# Fitting a helical minibinder to an anti-sigma factor antagonist

Our starting design is an 87-residue helical minibinder aimed at an anti-sigma factor antagonist from a Solirubrobacterales bacterium. All structures and binding effects described here are computed, not measured.

Target: MITILPVSTELSINRSDDDRGVVLALSGELDVVSAPQLEQCLKEVLAQPDARVLLDLNGLRFVDSAGVSVLIKAKKDAEASGRAVVLRRPTEQLHRVFSLLGLADWLVYED

Starting design: HRKLRRMRRFFRRMFDEFERNRDEDDEDFDFLEERFEKSQEVIENDEDLDERDVVFIFETHFHLMEEITGYEDLRDLFREFLRLARE

A model of the two together, with the target as the first chain:
């Protein structure tokens, strides 16, 4: 029997709450393989009434184009359900990509 | 650079194909159109962009269109762009 080595594309999502809503801290790599994990997590969060979702991006070591598109869609979908989506501490790469996509005036950041 | 200009024009072609398939009653298409227009402005005016930047922008918009609309009809056009980018 051949042992299949695990793919090292890992995303960790740590959920917590503060007095304004849900905090999702993202760590690792967000790409086409791991993005469904974030989508599922957001689907579960959106099933509950809350005022705000905060995405803490400081732990993302790698993001590809598929990952960025999922982040954008996730914010769009959350706001369509009446939630405020706020970002915290994107990497320099991610901040640059958002600027290239013309999203600077659409995204809300929090320190 | 001539290759970079061809890649920039290809991005406009993807937008034109998207517009051809647009559902006028769908706010998702309005959102995507706005994102395309803003990215097109950046691609045309930012002289510091390189080929990797344009590829990343193109790929992101392609994935976004698939995720939001579910259309796969642009897949051949996306593959054609990737062939151009690899020249």
């Amino acid at each position: 029997m051949i042992t299949i080595l695990p793919v090292s594309t890992e995303l960790s999502i740590n959920r917590s709450d503060d007095d304004r809503g849900v905090v999702l801290a993202l760590s690792g790599e967000l790409d086409v393989v791991s993005a469904p994990q974030l989508e599922q997590c957001l689907k579960e969060v959106l099933a509950q009434p809350d005022a705000r979702v905060l995405l803490d991006l400081n732990g993302l070591r790698f993001v590809d184009s598929a990952g960025v598109s999922v982040l954008i869609k996730a914010k769009k979908d959350a706001e369509a359900s009446g939630r405020a989506v706020v970002l915290r501490r994107p990497t320099e790469q991610l901040h640059r990509v958002f600027s290239l996509l013309g999203l600077a005036d659409w995204l809300v950041y929090e320190d | 650079h001539r290759k970079l200009r061809r890649m920039r024009r290809f991005f406009r072609r993807m937008f034109d194909e998207f517009e051809r398939n647009r559902d006028e009653d769908d706010e998702d298409f309005d959102f995507l159109e706005e994102r395309f227009e803003k990215s097109q402005e950046v691609i045309e005016n930012d002289e510091d962009l390189d080929e990797r930047d344009v590829v990343f922008i193109f790929e992101t918009h392609f994935h976004l269109m698939e995720e939001i609309t579910g259309y796969e009809d642009l897949r051949d056009l996306f593959r054609e762009f990737l062939r151009l980018a690899r020249e």

The binder rests on the target through helices 2 and 3. On helix 2, F31 lies against target I72, K76 and W106, while R35 and S39 hydrogen bond to the target backbone. On helix 3, I57 and T60 meet a hydrophobic patch around target L100 and L101. Salt bridges link binder D28, K38 and D53 to target K76, D105 and R96, respectively.

Each design mutates the parent, meaning the best design so far, and is compared with it. Mutations always refer to binder residues.

## Helix 3 and its neighbors

What does F56L do on helix 3? Prediction: it is neutral, so the parent stays. Phenylalanine spans target D64, S65 and V97, whereas leucine reaches only V97. The ring's extra reach appears dispensable.

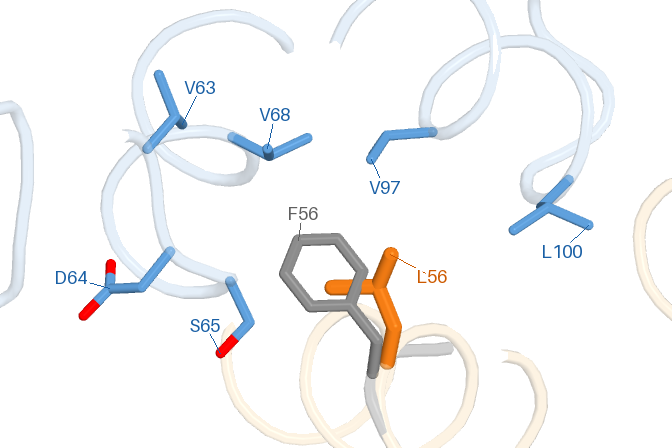
F56L beside target D64, S65 and V97, with the old side chain gray, the new one orange and target residues blue. The close-ups each come from a single predicted structure, whose polar contacts are dashed; the description keeps to bonds found in a majority of the models.

How does I68Q fare? Prediction: it comes out about level and is set aside. The polar glutamine gives up isoleucine's packing against target K76, which suggests that this contact contributes little.

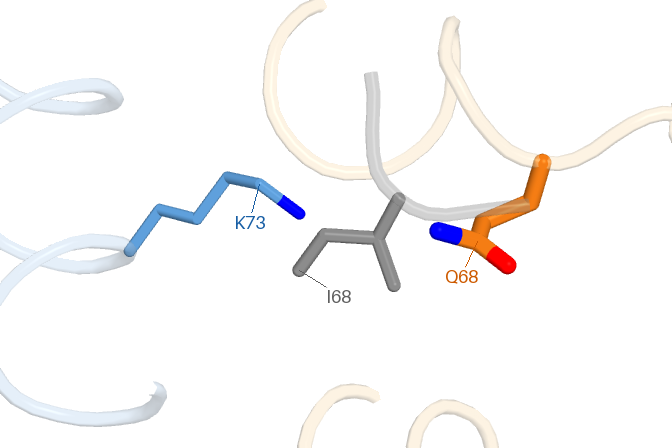
I68Q near target K73, with the old binder laid onto the new pose.

What about F31A+R35Y+L49F+T60Y? Prediction: the design comes out far behind. No reliable binding pose emerges. Alanine removes the ring that covered target I72 and W106, and tyrosine may crowd the spot where T60 met target V68 and L101, but neither can be singled out.

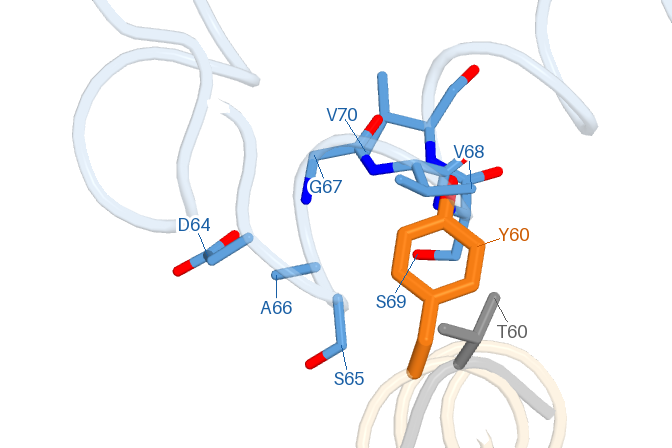
T60Y near target S65, V68 and S69, with the variant laid onto the earlier pose.

Does R35A+D53E+F56L+H63G change anything? Prediction: binding is about the same, and the parent stays. Binder A35 loses arginine's hydrogen bond to target G102, and G63 no longer rests on target S65 and A66. Binder E53 keeps the bridge to target R96 and adds packing on L100, while L56 covers the same residues as the ring did. Gains and losses may cancel.

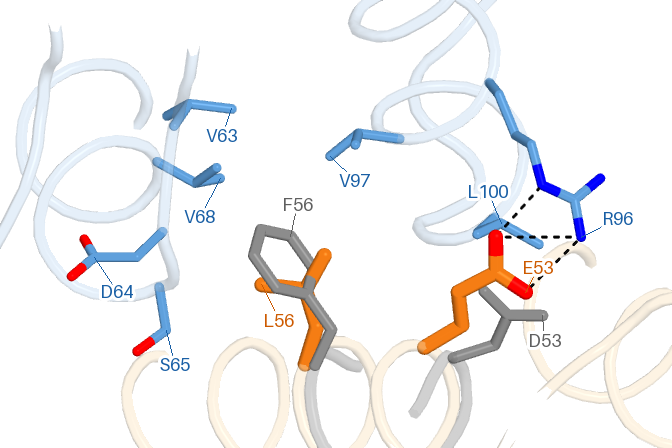
F56L and D53E with target S65, R96, V97 and L100.

What happens with E59Y? Prediction: a neutral result, not carried forward. Glutamate's hydrogen bond to target S65 gives way to tyrosine packing on the same serine, so that bond seems optional.

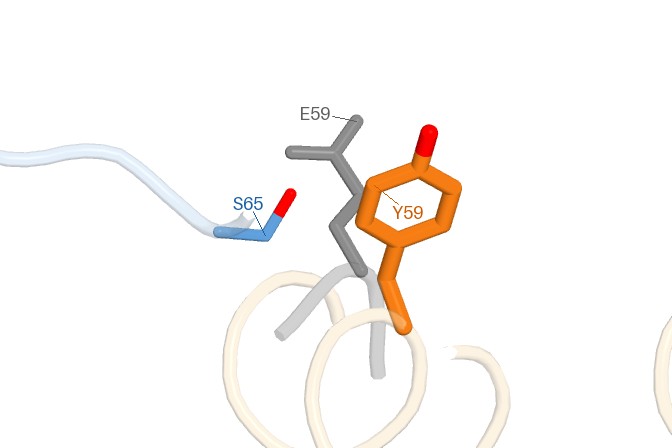
E59Y beside target S65.

How does K38P+D53E+F56W+I68K compare? Prediction: it is strongly deleterious. The binder cannot be placed with confidence. Proline removes the salt bridge to target D105 and may distort helix 2, while tryptophan adds bulk near target V97, though the blame cannot be divided.

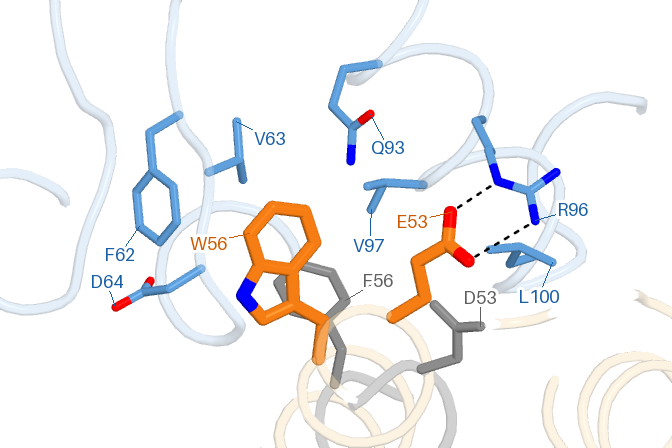
F56W and D53E near target D64, R96, V97 and L100.

And F31Q+S39H+E59R+L64A? Prediction: this design underperforms by a wide margin in silico. Its pose is too uncertain to read contacts from. In the parent, binder F31 and L64 both cover target I72, so losing both hydrophobic side chains is one plausible cause.

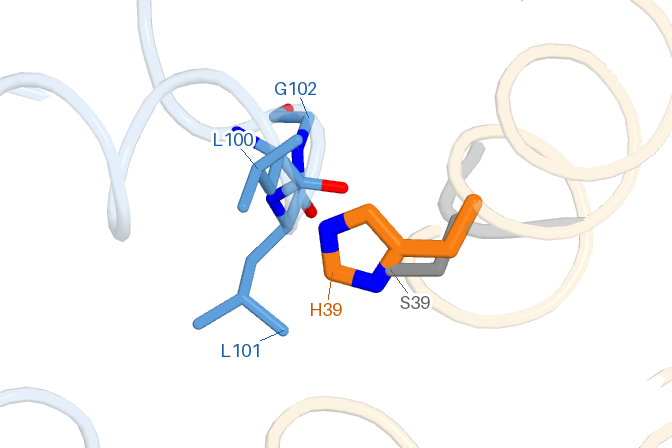
S39H near target L100, L101 and G102, with the variant laid onto the earlier pose.

Does L64I alone matter? Prediction: there is no real change, and the parent stays. Isoleucine sits against target S69 and I72 just as leucine does, so either hydrophobic shape seems to serve.

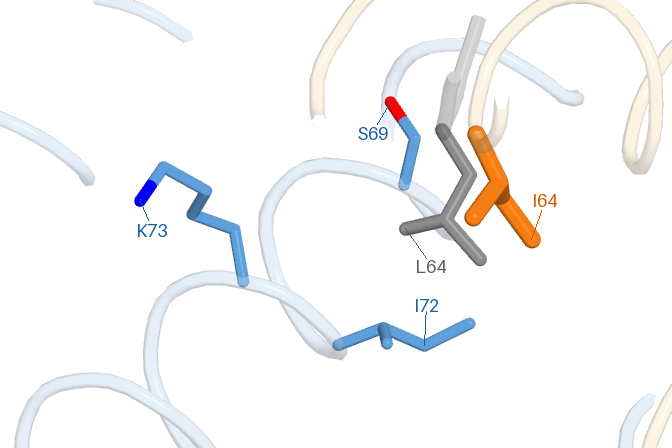
L64I with target S69, I72 and K73.

## Helix 2 and the target surface around K76

What follows from D28N+F31L+S39F+I68V? Prediction: it diminishes binding. Binder N28 trades the salt bridge with target K76 for a hydrogen bond, and L31 keeps K76 but loses I72 and W106. Neither F39 nor V68 holds a lasting contact with the target. Any of these losses could contribute.

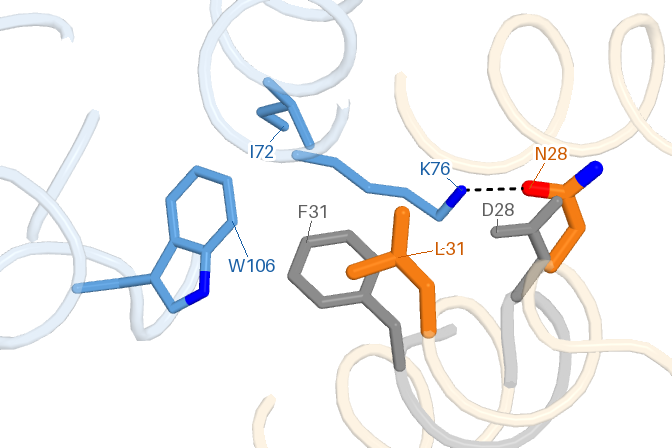
F31L and D28N with target I72, K76 and W106.

What does F31E do by itself? Prediction: the mutation is deleterious. The ring's contacts with target I72, K76 and W106 vanish, and glutamate forms no stable salt bridge with the lysine. This site probably needs a broad nonpolar surface, which a carboxylate cannot supply.

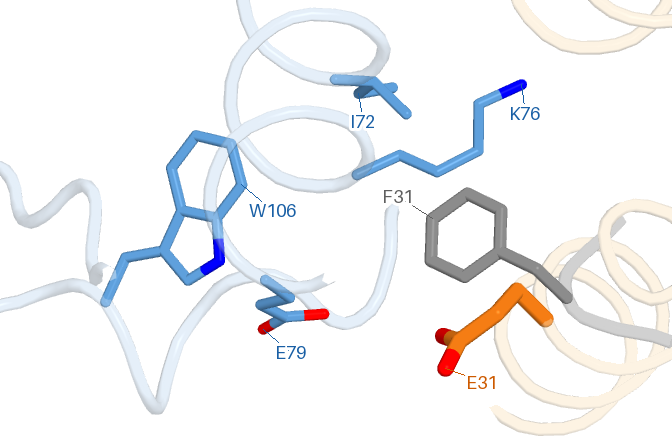
F31E near target I72, K76 and W106.

Where does F31Y+R35I+L49D+D53L land? Prediction: it comes out behind the parent. Binder Y31 retains target K76 and W106 but loses I72, and I35 only grazes the surface. Binder L53 leans on target R96 and L100 without a salt bridge, and D49 makes no lasting contact. The cost could come from any of them.

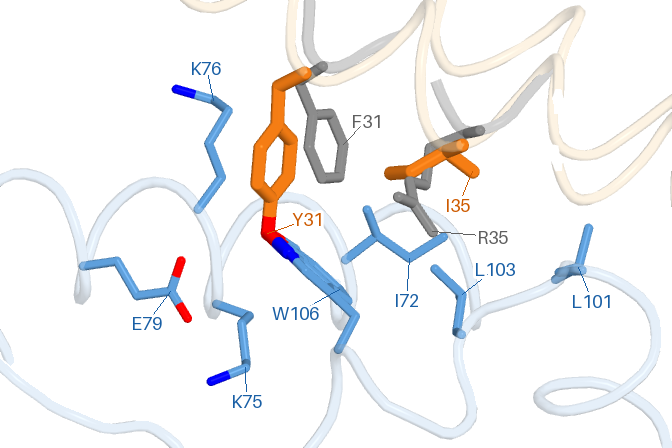
F31Y and R35I with target I72, K76, L101, L103 and W106.

What about the charge reversal D28K? Prediction: it is neutral, and is not kept. The salt bridge to target K76 disappears and the new lysine hardly reaches it. Exposed salt bridges compete with water, which may explain the tolerance.

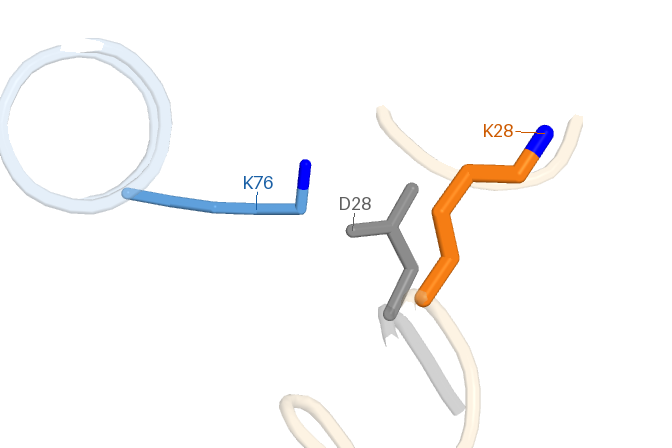
D28K beside target K76.

## The L100 and L101 patch and the surrounding helices

How does H61F fare on helix 3? Prediction: it boosts binding and becomes the parent. Histidine only brushes target L101, whereas phenylalanine packs against it, and a nonpolar ring plausibly suits the leucine better. Nearby, binder L49 settles on target L100 and binder R35 gains a hydrogen bond to the L101 backbone, although the bridge to target D105 is lost.

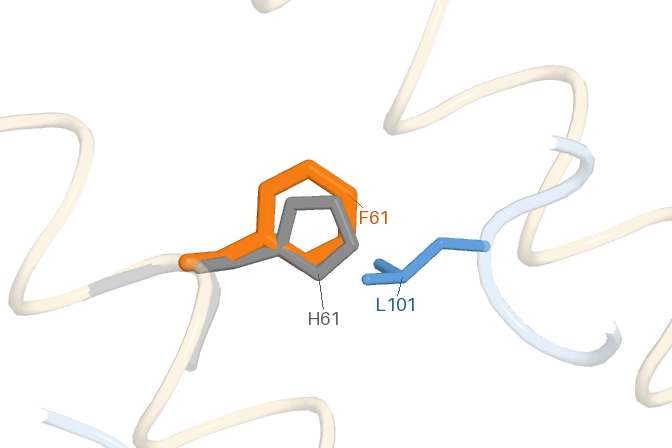
H61F beside target L101.

Does R75D, on helix 4, have an effect? Prediction: it ties with the H61F parent, which stays. Neither side chain steadily engages the target, consistent with an indifference to charge here.

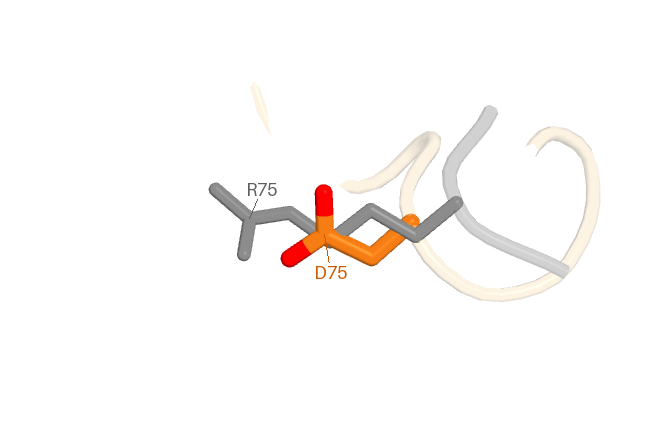
R75D, with no target residue close enough to draw.

What does S39V bring on helix 2? Prediction: no net change, so serine remains. Valine cannot make serine's hydrogen bond to the backbone of target L100. It packs on target L101 instead, while binder F61 loses that contact, so one interaction may simply replace another.

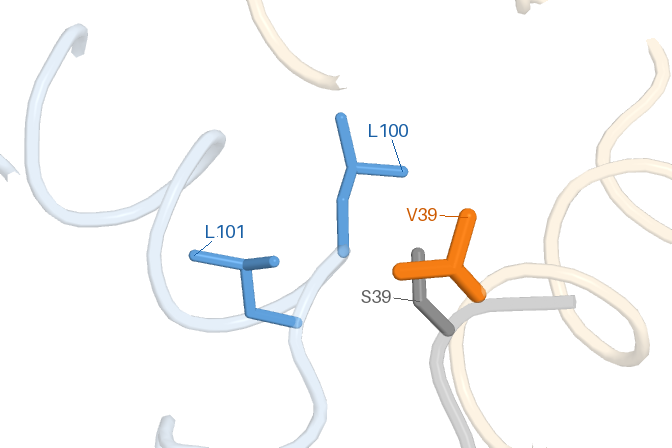
S39V with target L100 and L101.

How does D53E perform alone? Prediction: it outperforms the parent in silico and is carried forward. Both acids pair with target R96 and touch L100, so the direct contacts do not explain the gain. The longer side chain may ease the geometry, as binder D46 now meets target L100 and binder S39 meets L101. Earlier designs containing D53E had other mutations and a different parent, which could have hidden its effect.

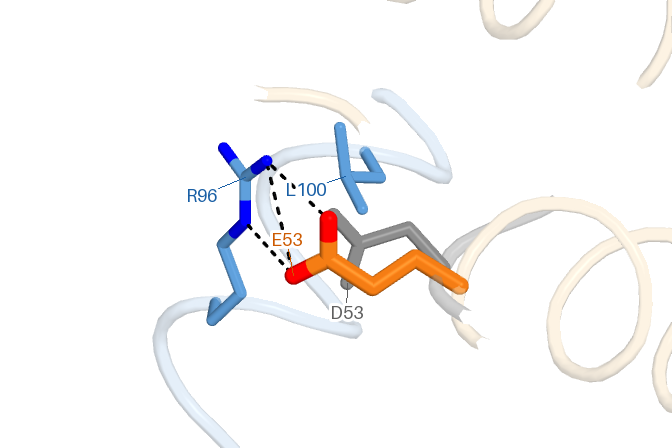
D53E with target R96 and L100.

What comes of D28E+F56Y+I57V+E67K? Prediction: the set is neutral and is left behind. Binder Y56 hydrogen bonds to the backbone of target V63, and V57 still covers target L100 and L101. Binder K67 removes a like-charge pairing with target E39 but loses its hold on S69 and K73, and E28 no longer bridges to target K76. These trades may offset each other.

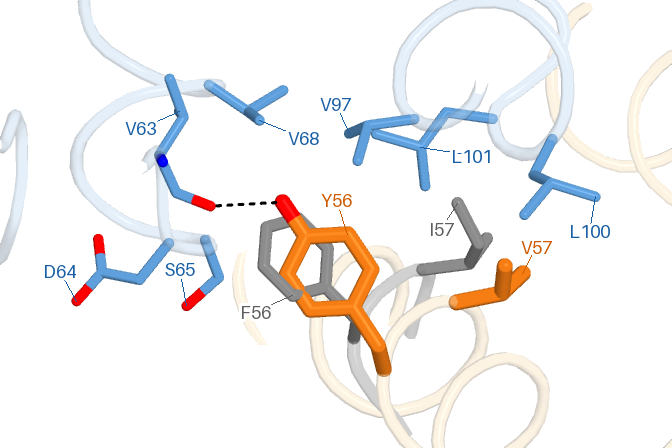
F56Y and I57V with target V63, D64, V97, L100 and L101.

## The loop between helices 2 and 3, and helix 1

What about R35T+L49V+D50T+F56L? Prediction: the design comes out ahead and is the new parent. Binder T35 keeps packing on target L103, while the hydrogen bond to the target G102 backbone passes from position 35 to binder K38. In the loop, V49 stays on target L100 and T50, like the aspartate before it, has no lasting contact. Binder L56 keeps target S65 and V97 but releases D64 and V68, and binder T60 gains a backbone hydrogen bond with target S69. Smaller side chains may let the helices seat differently, but no single mutation can take the credit.

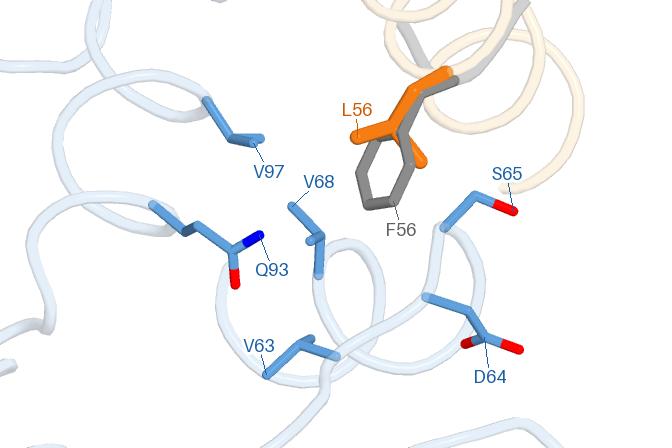
F56L with target D64, S65, V68 and V97.

What does F15Y do on helix 1? Prediction: it diminishes binding, and the parent stays. Neither ring has a steady contact with the target, so the cause is unclear. The added hydroxyl might disturb the binder's own packing, and the backbone hydrogen bond from binder T60 to target S69 is lost.

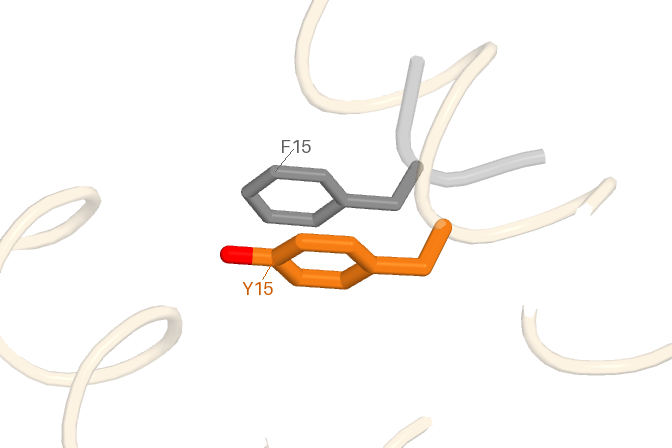
F15Y, with no target residue near enough to draw.

## What this target wants

The best design carries R35T+L49V+D50T+D53E+F56L+H61F. It comes out far ahead of the start in the prediction, with a confidently modelled interface.

Final design: HRKLRRMRRFFRRMFDEFERNRDEDDEDFDFLEETFEKSQEVIENDEDVTEREVVLIFETFFHLMEEITGYEDLRDLFREFLRLARE

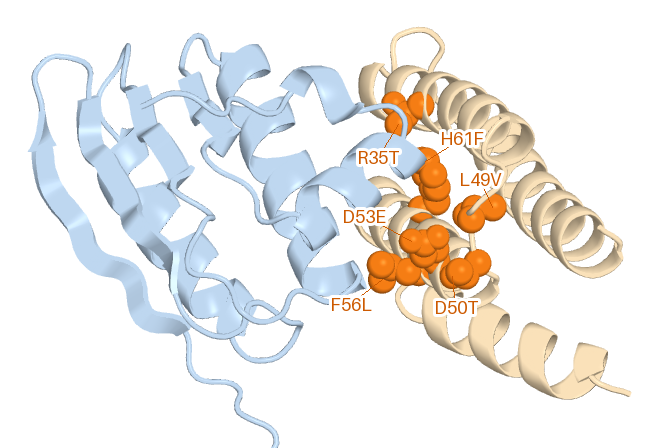
The final complex, with the target pale blue, the binder pale orange and the side chains that differ from the start as orange spheres.

The predictions favor nonpolar cover for two parts of the target. One is the surface formed by I72, K76 and W106, served by binder F31, with leucine or isoleucine at binder position 64 also covering I72. Every design that replaces F31 falls behind, although only F31E tests the position alone. The other is the L100 and L101 patch, where phenylalanine is preferred to histidine at binder position 61, alongside binder V42, V49, I57 and T60.

At the rim, the predictions favor glutamate over aspartate at binder position 53, facing target R96. Compact side chains at binder positions 35, 49 and 56 do well as part of a group. Binder positions 28, 39, 59, 68 and 75 each tolerate the single mutation tried, so a modelled hydrogen bond or salt bridge is not necessarily worth preserving.

The clearest things to avoid are an acid at binder position 31 and tyrosine at position 15, away from the interface. Proline in helix 2, bulky rings at binder position 60 and alanine at 64 also deserve caution, though each appears only alongside other mutations.